# Side-chain swaps in an antibody Fv against a polyhydroxyalkanoic acid system family protein

The target, a polyhydroxyalkanoic acid system family protein from Hyphomicrobiales: MTDANPALIVLIPHNLGKAEANRRIRSGLERVKDSFAGKLSVIDEAWTEDRLEFRVAILGQAASGAIDIAEDNVRLAVQLPRLLMMLASKARALVERQGRIMLEKK

The starting antibody Fv: VH: EVQLVESGGGLVQPGRSLKLSCLASGSTIDKYRTKWIRQAPGKGLEWVASISAYIDEIYYADTVKGRFTISRDNARNTLYLQMTSLRSEDTALYYCAAEGLRRRGELKDFWGPGTVVTVSS VL: EIVLTQSPTTMAASPGEKVTLNCLASSSVNYITWYQQKSGASPKLWIYGTSNLASGVPNRFSGSGSGTSYSLAISSMEAEDVATYYCLHYSNGKSYTFGAGTKLELK

Co-folded model of the target and the binder:
Amino acid sequence: MTDANPALIVLIPHNLGKAEANRRIRSGLERVKDSFAGKLSVIDEAWTEDRLEFRVAILGQAASGAIDIAEDNVRLAVQLPRLLMMLASKARALVERQGRIMLEKK
Amino acid sequence: EVQLVESGGGLVQPGRSLKLSCLASGSTIDKYRTKWIRQAPGKGLEWVASISAYIDEIYYADTVKGRFTISRDNARNTLYLQMTSLRSEDTALYYCAAEGLRRRGELKDFWGPGTVVTVSS
Amino acid sequence: EIVLTQSPTTMAASPGEKVTLNCLASSSVNYITWYQQKSGASPKLWIYGTSNLASGVPNRFSGSGSGTSYSLAISSMEAEDVATYYCLHYSNGKSYTFGAGTKLELK
């Protein structure tokens, strides 16, 4: 009841271990930035070991979030602006698909 | 580059409440992972609570869950710690700290001088 | 939850001596951070990412380790190195765990 705007939470399991998952997420995020240039731009980002905290613009709307890399999963939390919350289920599906691609064993 | 100054410490009786403030200057506080760290007299450092950069993900040490509330007011550039049901074990110097990575992965870290909280009858 | 055990609790060293401070994690971690705290002062970031010296830290300091075993070393003790050193782990993006500290004194 006293919460700020709740975040969209996506949890993507993996069995790669933390170090390999970290490497894949870092490189996968660079590809996502390139693939979605023009629709997604990074305002701020900061890595601290296995956690990324970020602020991005999505279609001109600001969103903030974090990615946590654990031994058996990767967790994304993102606070979407109200105008984009109508698309939350589609955003979840996209994030889940991209995350599975990044963390998929060959 | 970021300066942090804590205030609001004092002497209080067990069971009472205090609210600590940490005013930031030099940069906006929401760009940093911010936290409260305490140090009892003659003892080591103990993490109390933290808020992530950019979003409001909040975490507490088990020793303070349910009693302490961390919050951040970006408009006032201030981090808070609302403490309730204080115990003698909460007696410590309370530090405010901010951390974040810069370009090329260099970690930056800023601490205030701390504010003293004494919980005693 | 990760527990960090620092040893020794207290250490004295003569000027010029090599110093090694240890930090043992209860389970494997990727990185350890070290802080230096002088008496009466706020802690200062000293080493991050296990082996990277923070800005202003003399080159006589080094950090190393992997898995559960990490260390901070001083190749040649100086009087200004007298301080308490804490290791720190940032667990799962959610919590911070400090070791109890090693107090380094001048012999």
């Amino acid at each position: 009841m006293t919460d700020a705007n709740p975040a969209l939470i996506v949890l993507i399991p993996h069995n790669l271990g933390k170090a390999e998952a970290n490497r894949r997420i870092r490189s996968g995020l660079e590809r996502v930035k390139d693939s979605f240039a023009g629709k997604l731009s990074v305002i701020d980002e900061a890595w601290t070991e296995d956690r990324l905290e970020f602020r991005v613009a999505i279609l001109g709307q600001a969103a903030s979030g974090a990615i946590d890399i654990a031994e058996d999963n990767v967790r994304l939390a993102v606070q979407l602006p109200r105008l984009l919350m109508m698309l939350a289920s589609k955003a979840r599906a996209l994030v889940e698909r991209q995350g599975r691609i990044m963390l998929e064993k060959k | 580059e970021v300066q942090l100054v804590e205030s609001g410490g004092g002497l209080v009786q067990p069971g009472r409440s205090l609210k600590l403030s940490c005013l930031a200057s030099g940069s906006t506080i929401d760009k940093y992972r911010t936290k409260w760290i305490r140090q009892a007299p003659g003892k080591g450092l103990e993490w109390v609570a933290s808020i992530s950069a950019y979003i409001d993900e909040i975490y507490y040490a088990d020793t303070v869950k349910g009693r302490f509330t961390i919050s951040r007011d970006n408009a006032r550039n201030t981090l808070y710690l609302q403490m309730t049901s204080l115990r003698s074990e909460d007696t410590a110097l309370y530090y405010c700290a901010a951390e974040g990575l810069r370009r090329r992965g260099e970690l930056k870290d800023f601490w205030g001088p701390g504010t003293v909280v004494t919980v005693s009858s | 939850e990760i527990v960090l055990t620092q040893s020794p609790t207290t250490m004295a060293a003569s000027p010029g001596e090599k110093v090694t401070l240890n930090c043992l994690a209860s389970s494997s971690v990727n990185y350890i951070t070290w802080y230096q705290q002088k008496s009466g002062a706020s802690p200062k970031l000293w080493i991050y990412g296990t082996s990277n010296l923070a800005s202003g830290v003399p080159n006589r300091f080094s950090g190393s380790g992997s898995g559960t075993s990490y260390s901070l070393a001083i190749s040649s003790m100086e009087a200004e190195d007298v301080a308490t050193y804490y290791c720190l782990h940032y667990s799962n993006g959610k919590s911070y765990t400090f070791g109890a500290g090693t107090k380094l004194e001048l012999k």

All structures and changes in binding described here are computed, not measured. Numbering runs sequentially along each chain. Binder residues are marked VH or VL, and unmarked residues belong to the target.

The site is a set of charged strands beside a loop formed by Thr48, Glu49 and Asp50. In the starting design, VH Tyr54 lies against Asp44, Glu53, Phe54 and Arg55, while VH Ile55 covers Ser64, Gly65 and Gln79. Salt bridges join VH Asp30 to Arg55, VH Arg33 to Glu53, and VH Glu57 to Arg51 and Arg75. VL mainly meets the loop.

1. VH I58T + VL Y31I gives higher predicted affinity. VH position 58 has no lasting target contact before or after, and VL Ile31 rests on Glu49 as the tyrosine did. Elsewhere, VL Asn30 loses its hydrogen bond to Asp50, while VL Lys94 gains a salt bridge to Asp68 and approaches the like-charged Arg51. The new bridge may explain the gain, but neither swap can be credited alone. Both are carried forward.

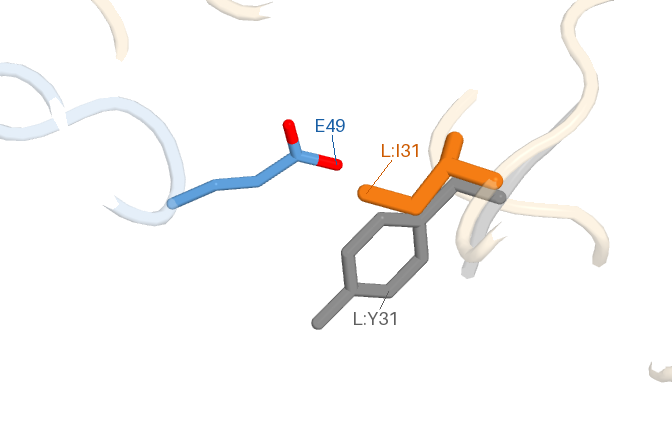
VL Y31I beside Glu49, with the old binder laid onto the new pose; the old side chain is gray, the new one orange and the target blue. These views use one predicted model apiece and draw its polar contacts as dashes; only those that persist from model to model count as bonds in the text.

2. With VH I55T + VL K94Y, the modelled interface deteriorates sharply. In the best design so far, VH Ile55 covers Ser64, Gly65 and Ala77 through Gln79, and VL Lys94 pairs with Asp68. The variant cannot be placed reliably on the target. Threonine offers less nonpolar surface and tyrosine has no positive charge, so either swap could be responsible.

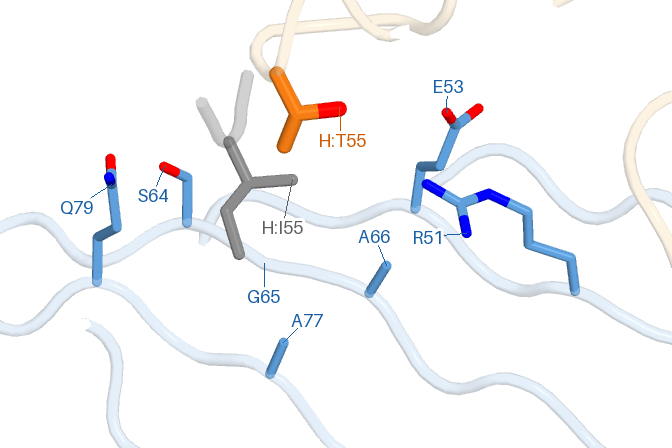
VH I55T near Ser64, Gly65, Ala77 and Gln79.

3. Predicted affinity is far lower for VH E57R + VL N92S. VH Glu57 normally pairs with Arg51 and Arg75, whereas VL Asn92 at this stage only grazes Asp50 and Arg51. No dependable binding geometry emerges. The likelier cause is the charge reversal, which would set an arginine against the target's arginines.

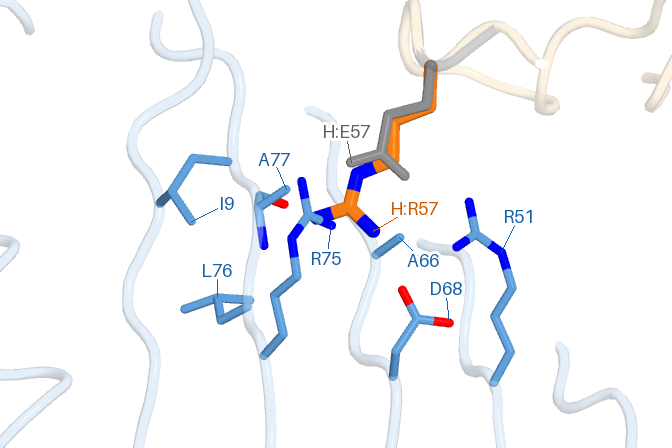
VH E57R among Arg51, Asp68 and Arg75, with the variant laid onto the earlier pose.

4. VH I55S + VL N30K leaves predicted affinity much lower. VL Asn30 has only a glancing contact with Glu49 to lose, but VH Ile55 covers a broad patch that small, polar serine would fill poorly. The variant's placement is uncertain, so lost packing is an inference, though it also fits variant 2.

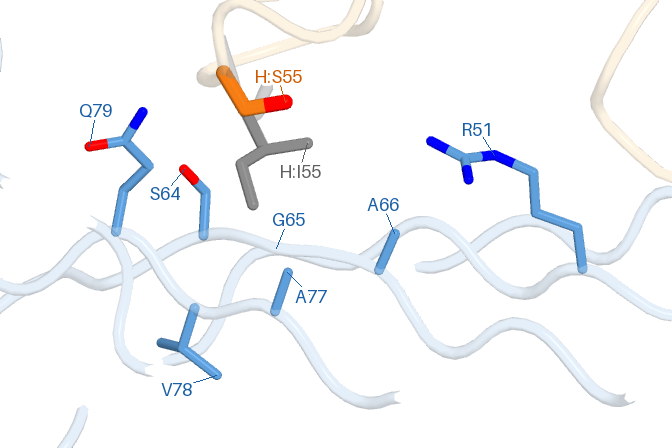
VH I55S facing Ser64, Gly65, Ala77, Val78 and Gln79.

5. The swaps VH T28P + VH S52E make the modelled interface deteriorate severely. VH Thr28 has no regular partner on the target, while VH Ser52 hydrogen-bonds to Arg51 and Glu53. Glutamate may crowd this spot and repel Glu53, although the resulting complex is too uncertain to show it.

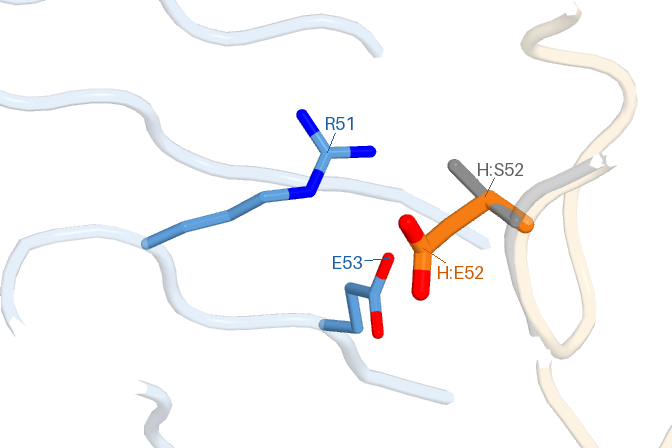
VH S52E beside Arg51 and Glu53, with the variant superimposed on the earlier pose.

6. With VH Y54F + VL Y90V, the modelled interface improves. VH Phe54 keeps the tyrosine's contacts with target Asp44, Glu53, Phe54 and Arg55, suggesting that the hydroxyl is dispensable. VL Val90 gives up the contact with Thr48, but nearby VL Asn92 settles against Asp50 and hydrogen-bonds to the Arg51 backbone. That closer fit may account for the gain. Both swaps enter the best design so far.

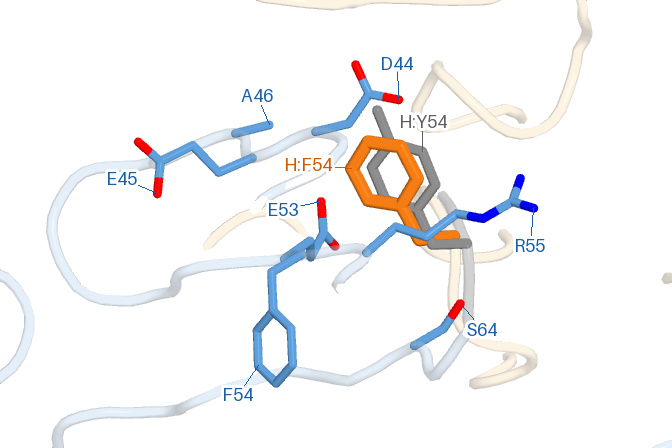
VH Y54F with target Asp44, Glu53, Phe54 and Arg55.

7. For VH K31Y + VL N92I, predicted affinity is far lower. VH position 31 loses only a faint contact with Asp44. VL Asn92, however, hydrogen-bonds to the backbone of Asp50 and Arg51, and its replacement merely brushes these residues and Asp68. Isoleucine's side chain cannot form hydrogen bonds, which probably explains much of the loss.

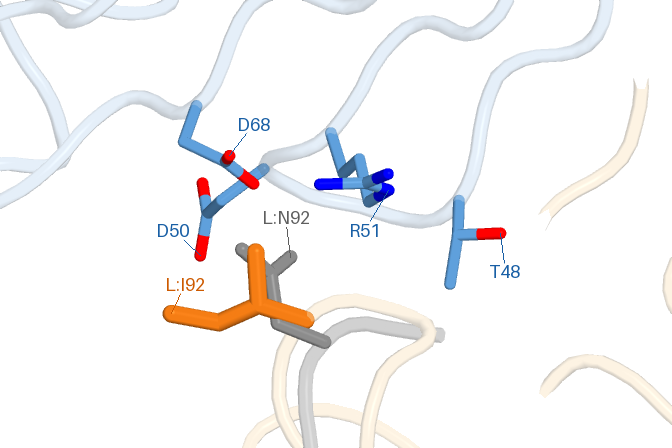
VL N92I near Thr48, Asp50, Arg51 and Asp68.

8. Combining VH R33Y + VH F54P + VH D56K gives much lower predicted affinity. The swaps remove the charge that pairs with Glu53 and the ring that lies across the strands. They also alter VH Asp56, whose backbone bonds to Gln79, and proline may distort this CDR-H2 loop. Without a trustworthy complex, these effects cannot be separated.

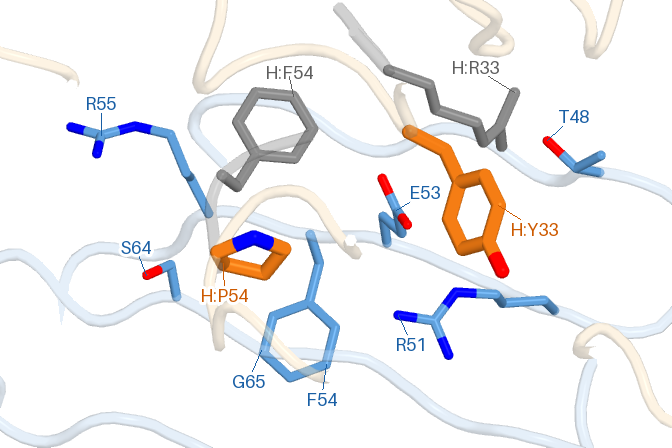
VH F54P and VH R33Y near target Thr48, Glu53, Phe54 and Arg55.

9. The modelled interface deteriorates with VH I55V + VH D56M + VL I31L. VH Val55 still reaches Gly65 and Gln79 but no longer Ser64 or Ala77. VH Met56 keeps the backbone hydrogen bond to Gln79, VL Leu31 scarcely meets Glu49, and VH Ser52 loses its bonds to Arg51 and Glu53. Several small losses of fit seem to add up.

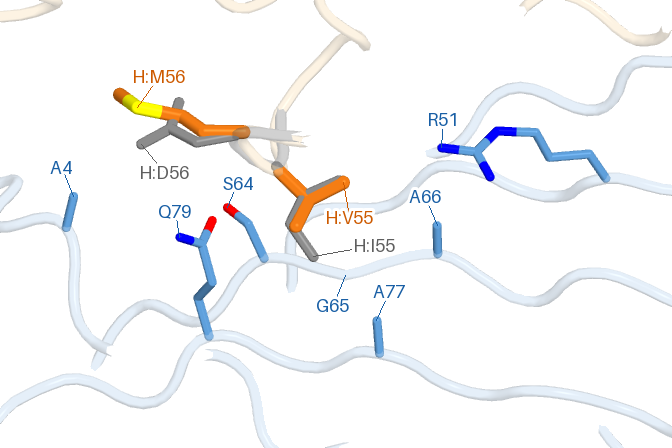
VH I55V and VH D56M beside Ser64, Gly65, Ala77 and Gln79.

10. Predicted affinity is higher with VH T28P + VL V90Y + VL S91N. The restored VL Tyr90 lies against Thr48 again, while VH Pro28 and VL Asn91, like their predecessors, make no persistent contact. VL Asn92 gains packing against Thr48 and trades its bond to the Arg51 backbone for one to that of Glu49. A better grip on the loop is a plausible cause, and all three swaps are kept. Since the proline is tolerated here, VH S52E looks responsible for the loss in variant 5.

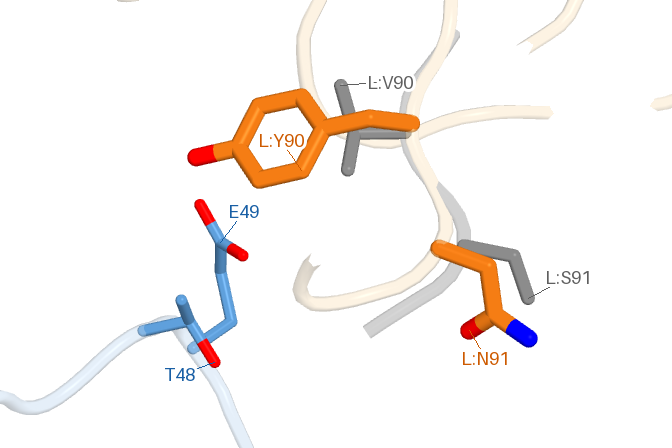
VL V90Y and VL S91N beside Thr48 and Glu49.

11. With VH S52T + VH Y59D, the modelled interface deteriorates greatly. Both original residues hydrogen-bond to Arg51, and VH Ser52 also to Glu53. The variant finds no well-defined position. Threonine's extra methyl group may not fit, or aspartate may be too short to replace tyrosine, despite a charge that complements Arg51.

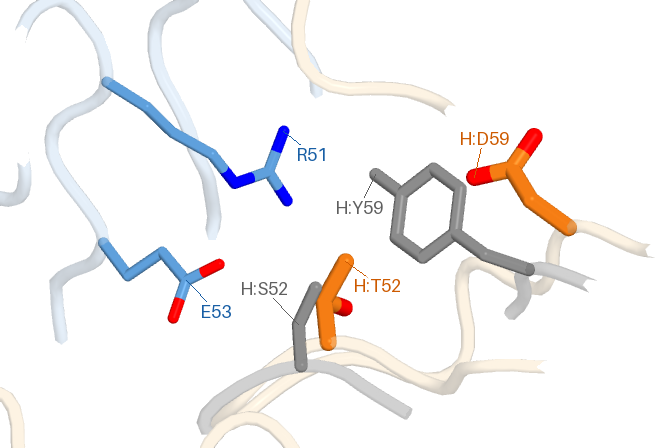
VH S52T and VH Y59D near Arg51 and Glu53.

12. VH Y59Q + VL N92E has lower predicted affinity than the best design so far. VH Gln59 loses the hydrogen bond to Arg51. VL Glu92 keeps the loop bonds and adds one to the Arg51 backbone, but brings negative charge close to Asp50. VL Lys94 also lets go of Arg51 and Asp68. These costs apparently outweigh the gains, which include a bond from the VH Phe54 backbone to Ser64.

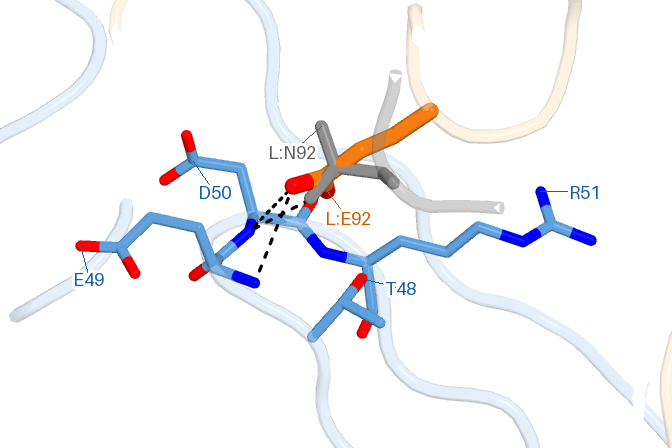
VL N92E with Thr48, Glu49, Asp50 and Arg51.

13. For VH F54V + VH L101D + VL N92T, predicted affinity is far lower. VH Leu101 only skims Trp47, whereas VH Phe54 and VL Asn92 are closely engaged. Valine would cover less surface than the ring, and threonine may not reach the loop backbone. The added charge could also matter, but the model is too uncertain to decide.

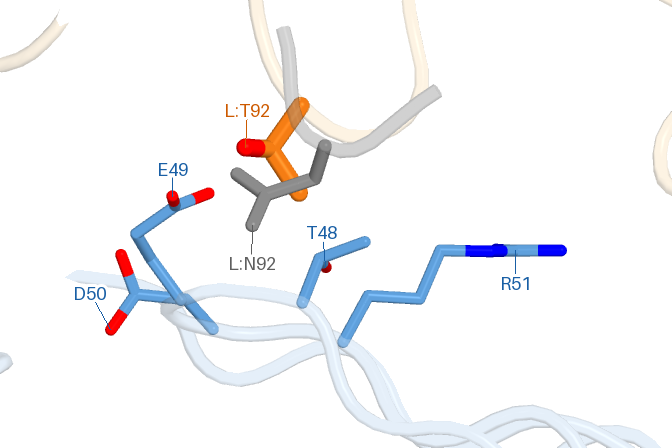
VL N92T near Thr48 through Arg51, with the variant laid onto the earlier pose.

14. The modelled interface deteriorates steeply with VH S52E + VL I31Y. No reliable complex is obtained. Tyrosine at VL position 31 met Glu49 in the starting design, just as isoleucine does now. Suspicion therefore falls again on glutamate replacing VH Ser52, the compact partner of Arg51 and Glu53.

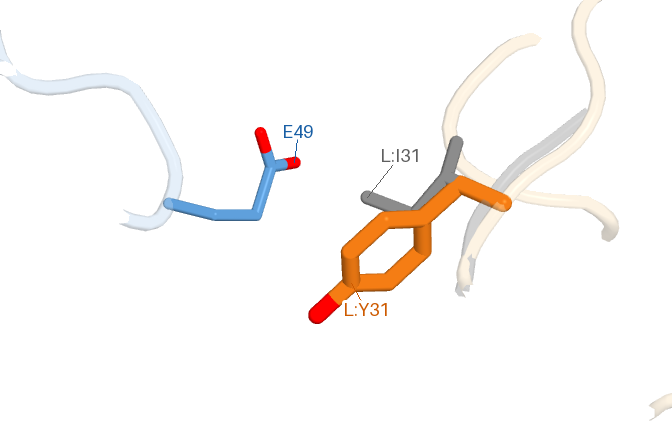
VL I31Y beside Glu49, with the variant superimposed on the earlier pose.

15. VH S52N + VH F54D + VH D56Q yields much lower predicted affinity. Asparagine may be too large to reproduce the bonds of VH Ser52, and aspartate replaces a packing ring with negative charge near Asp44 and Glu53. VH position 56 bonds to Gln79 through its backbone, so its swap may matter less. The variant's own contacts cannot be established.

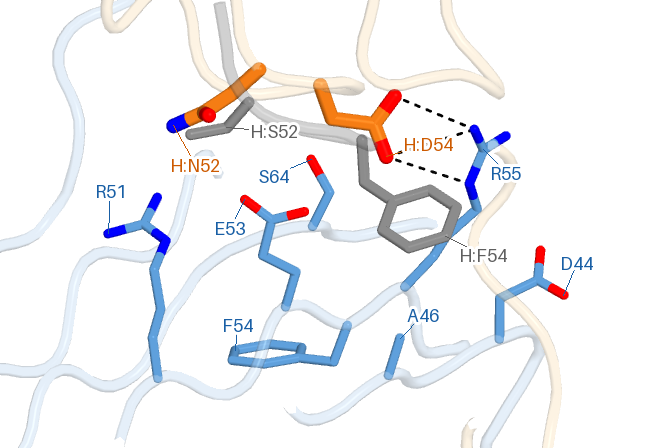
VH F54D and VH S52N among Asp44, Arg51, Glu53 and Arg55.

The best design overall is variant 10: VH: EVQLVESGGGLVQPGRSLKLSCLASGSPIDKYRTKWIRQAPGKGLEWVASISAFIDETYYADTVKGRFTISRDNARNTLYLQMTSLRSEDTALYYCAAEGLRRRGELKDFWGPGTVVTVSS VL: EIVLTQSPTTMAASPGEKVTLNCLASSSVNIITWYQQKSGASPKLWIYGTSNLASGVPNRFSGSGSGTSYSLAISSMEAEDVATYYCLHYNNGKSYTFGAGTKLELK

It differs from the start by VH T28P + VH Y54F + VH I58T + VL Y31I + VL S91N. Its predicted affinity is far higher than that of the starting design, and its interface is modelled with moderate confidence.

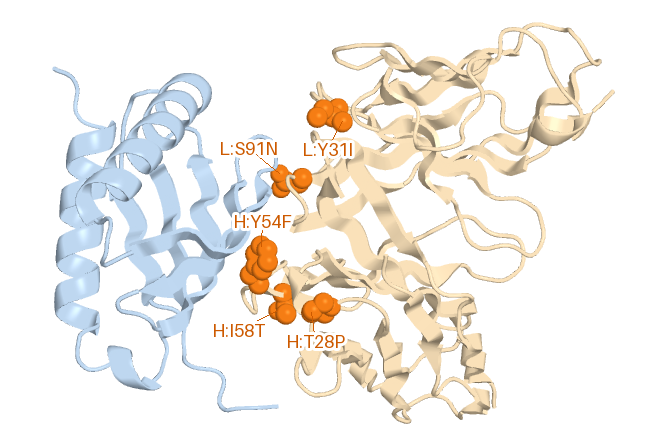
The final complex, with the target pale blue, the binder pale orange and side chains that differ from the start as orange spheres.

Against this target, the predictions favor an interface centered on CDR-H2: a small hydrogen-bonding serine at VH 52, an aromatic ring at VH 54, and isoleucine at VH 55 to span Ser64, Gly65, Ala77 and Gln79. Around these, VH Glu57 pairs with Arg51 and Arg75, VH Tyr59 bonds to Arg51, and VH Asp30 and VH Arg33 complement Arg55 and Glu53. They also favor neutral, polar VL Asn92 against the loop backbone, VL Ile31 and VL Tyr90 packed alongside, and positive VL Lys94 opposite Asp68.

Because the swaps come in groups, what to avoid is inferred: a larger side chain at VH 52, loss of the ring at VH 54, a smaller or polar residue at VH 55, positive charge at VH 57, a shorter residue at VH 59, and a nonpolar or acidic one at VL 92.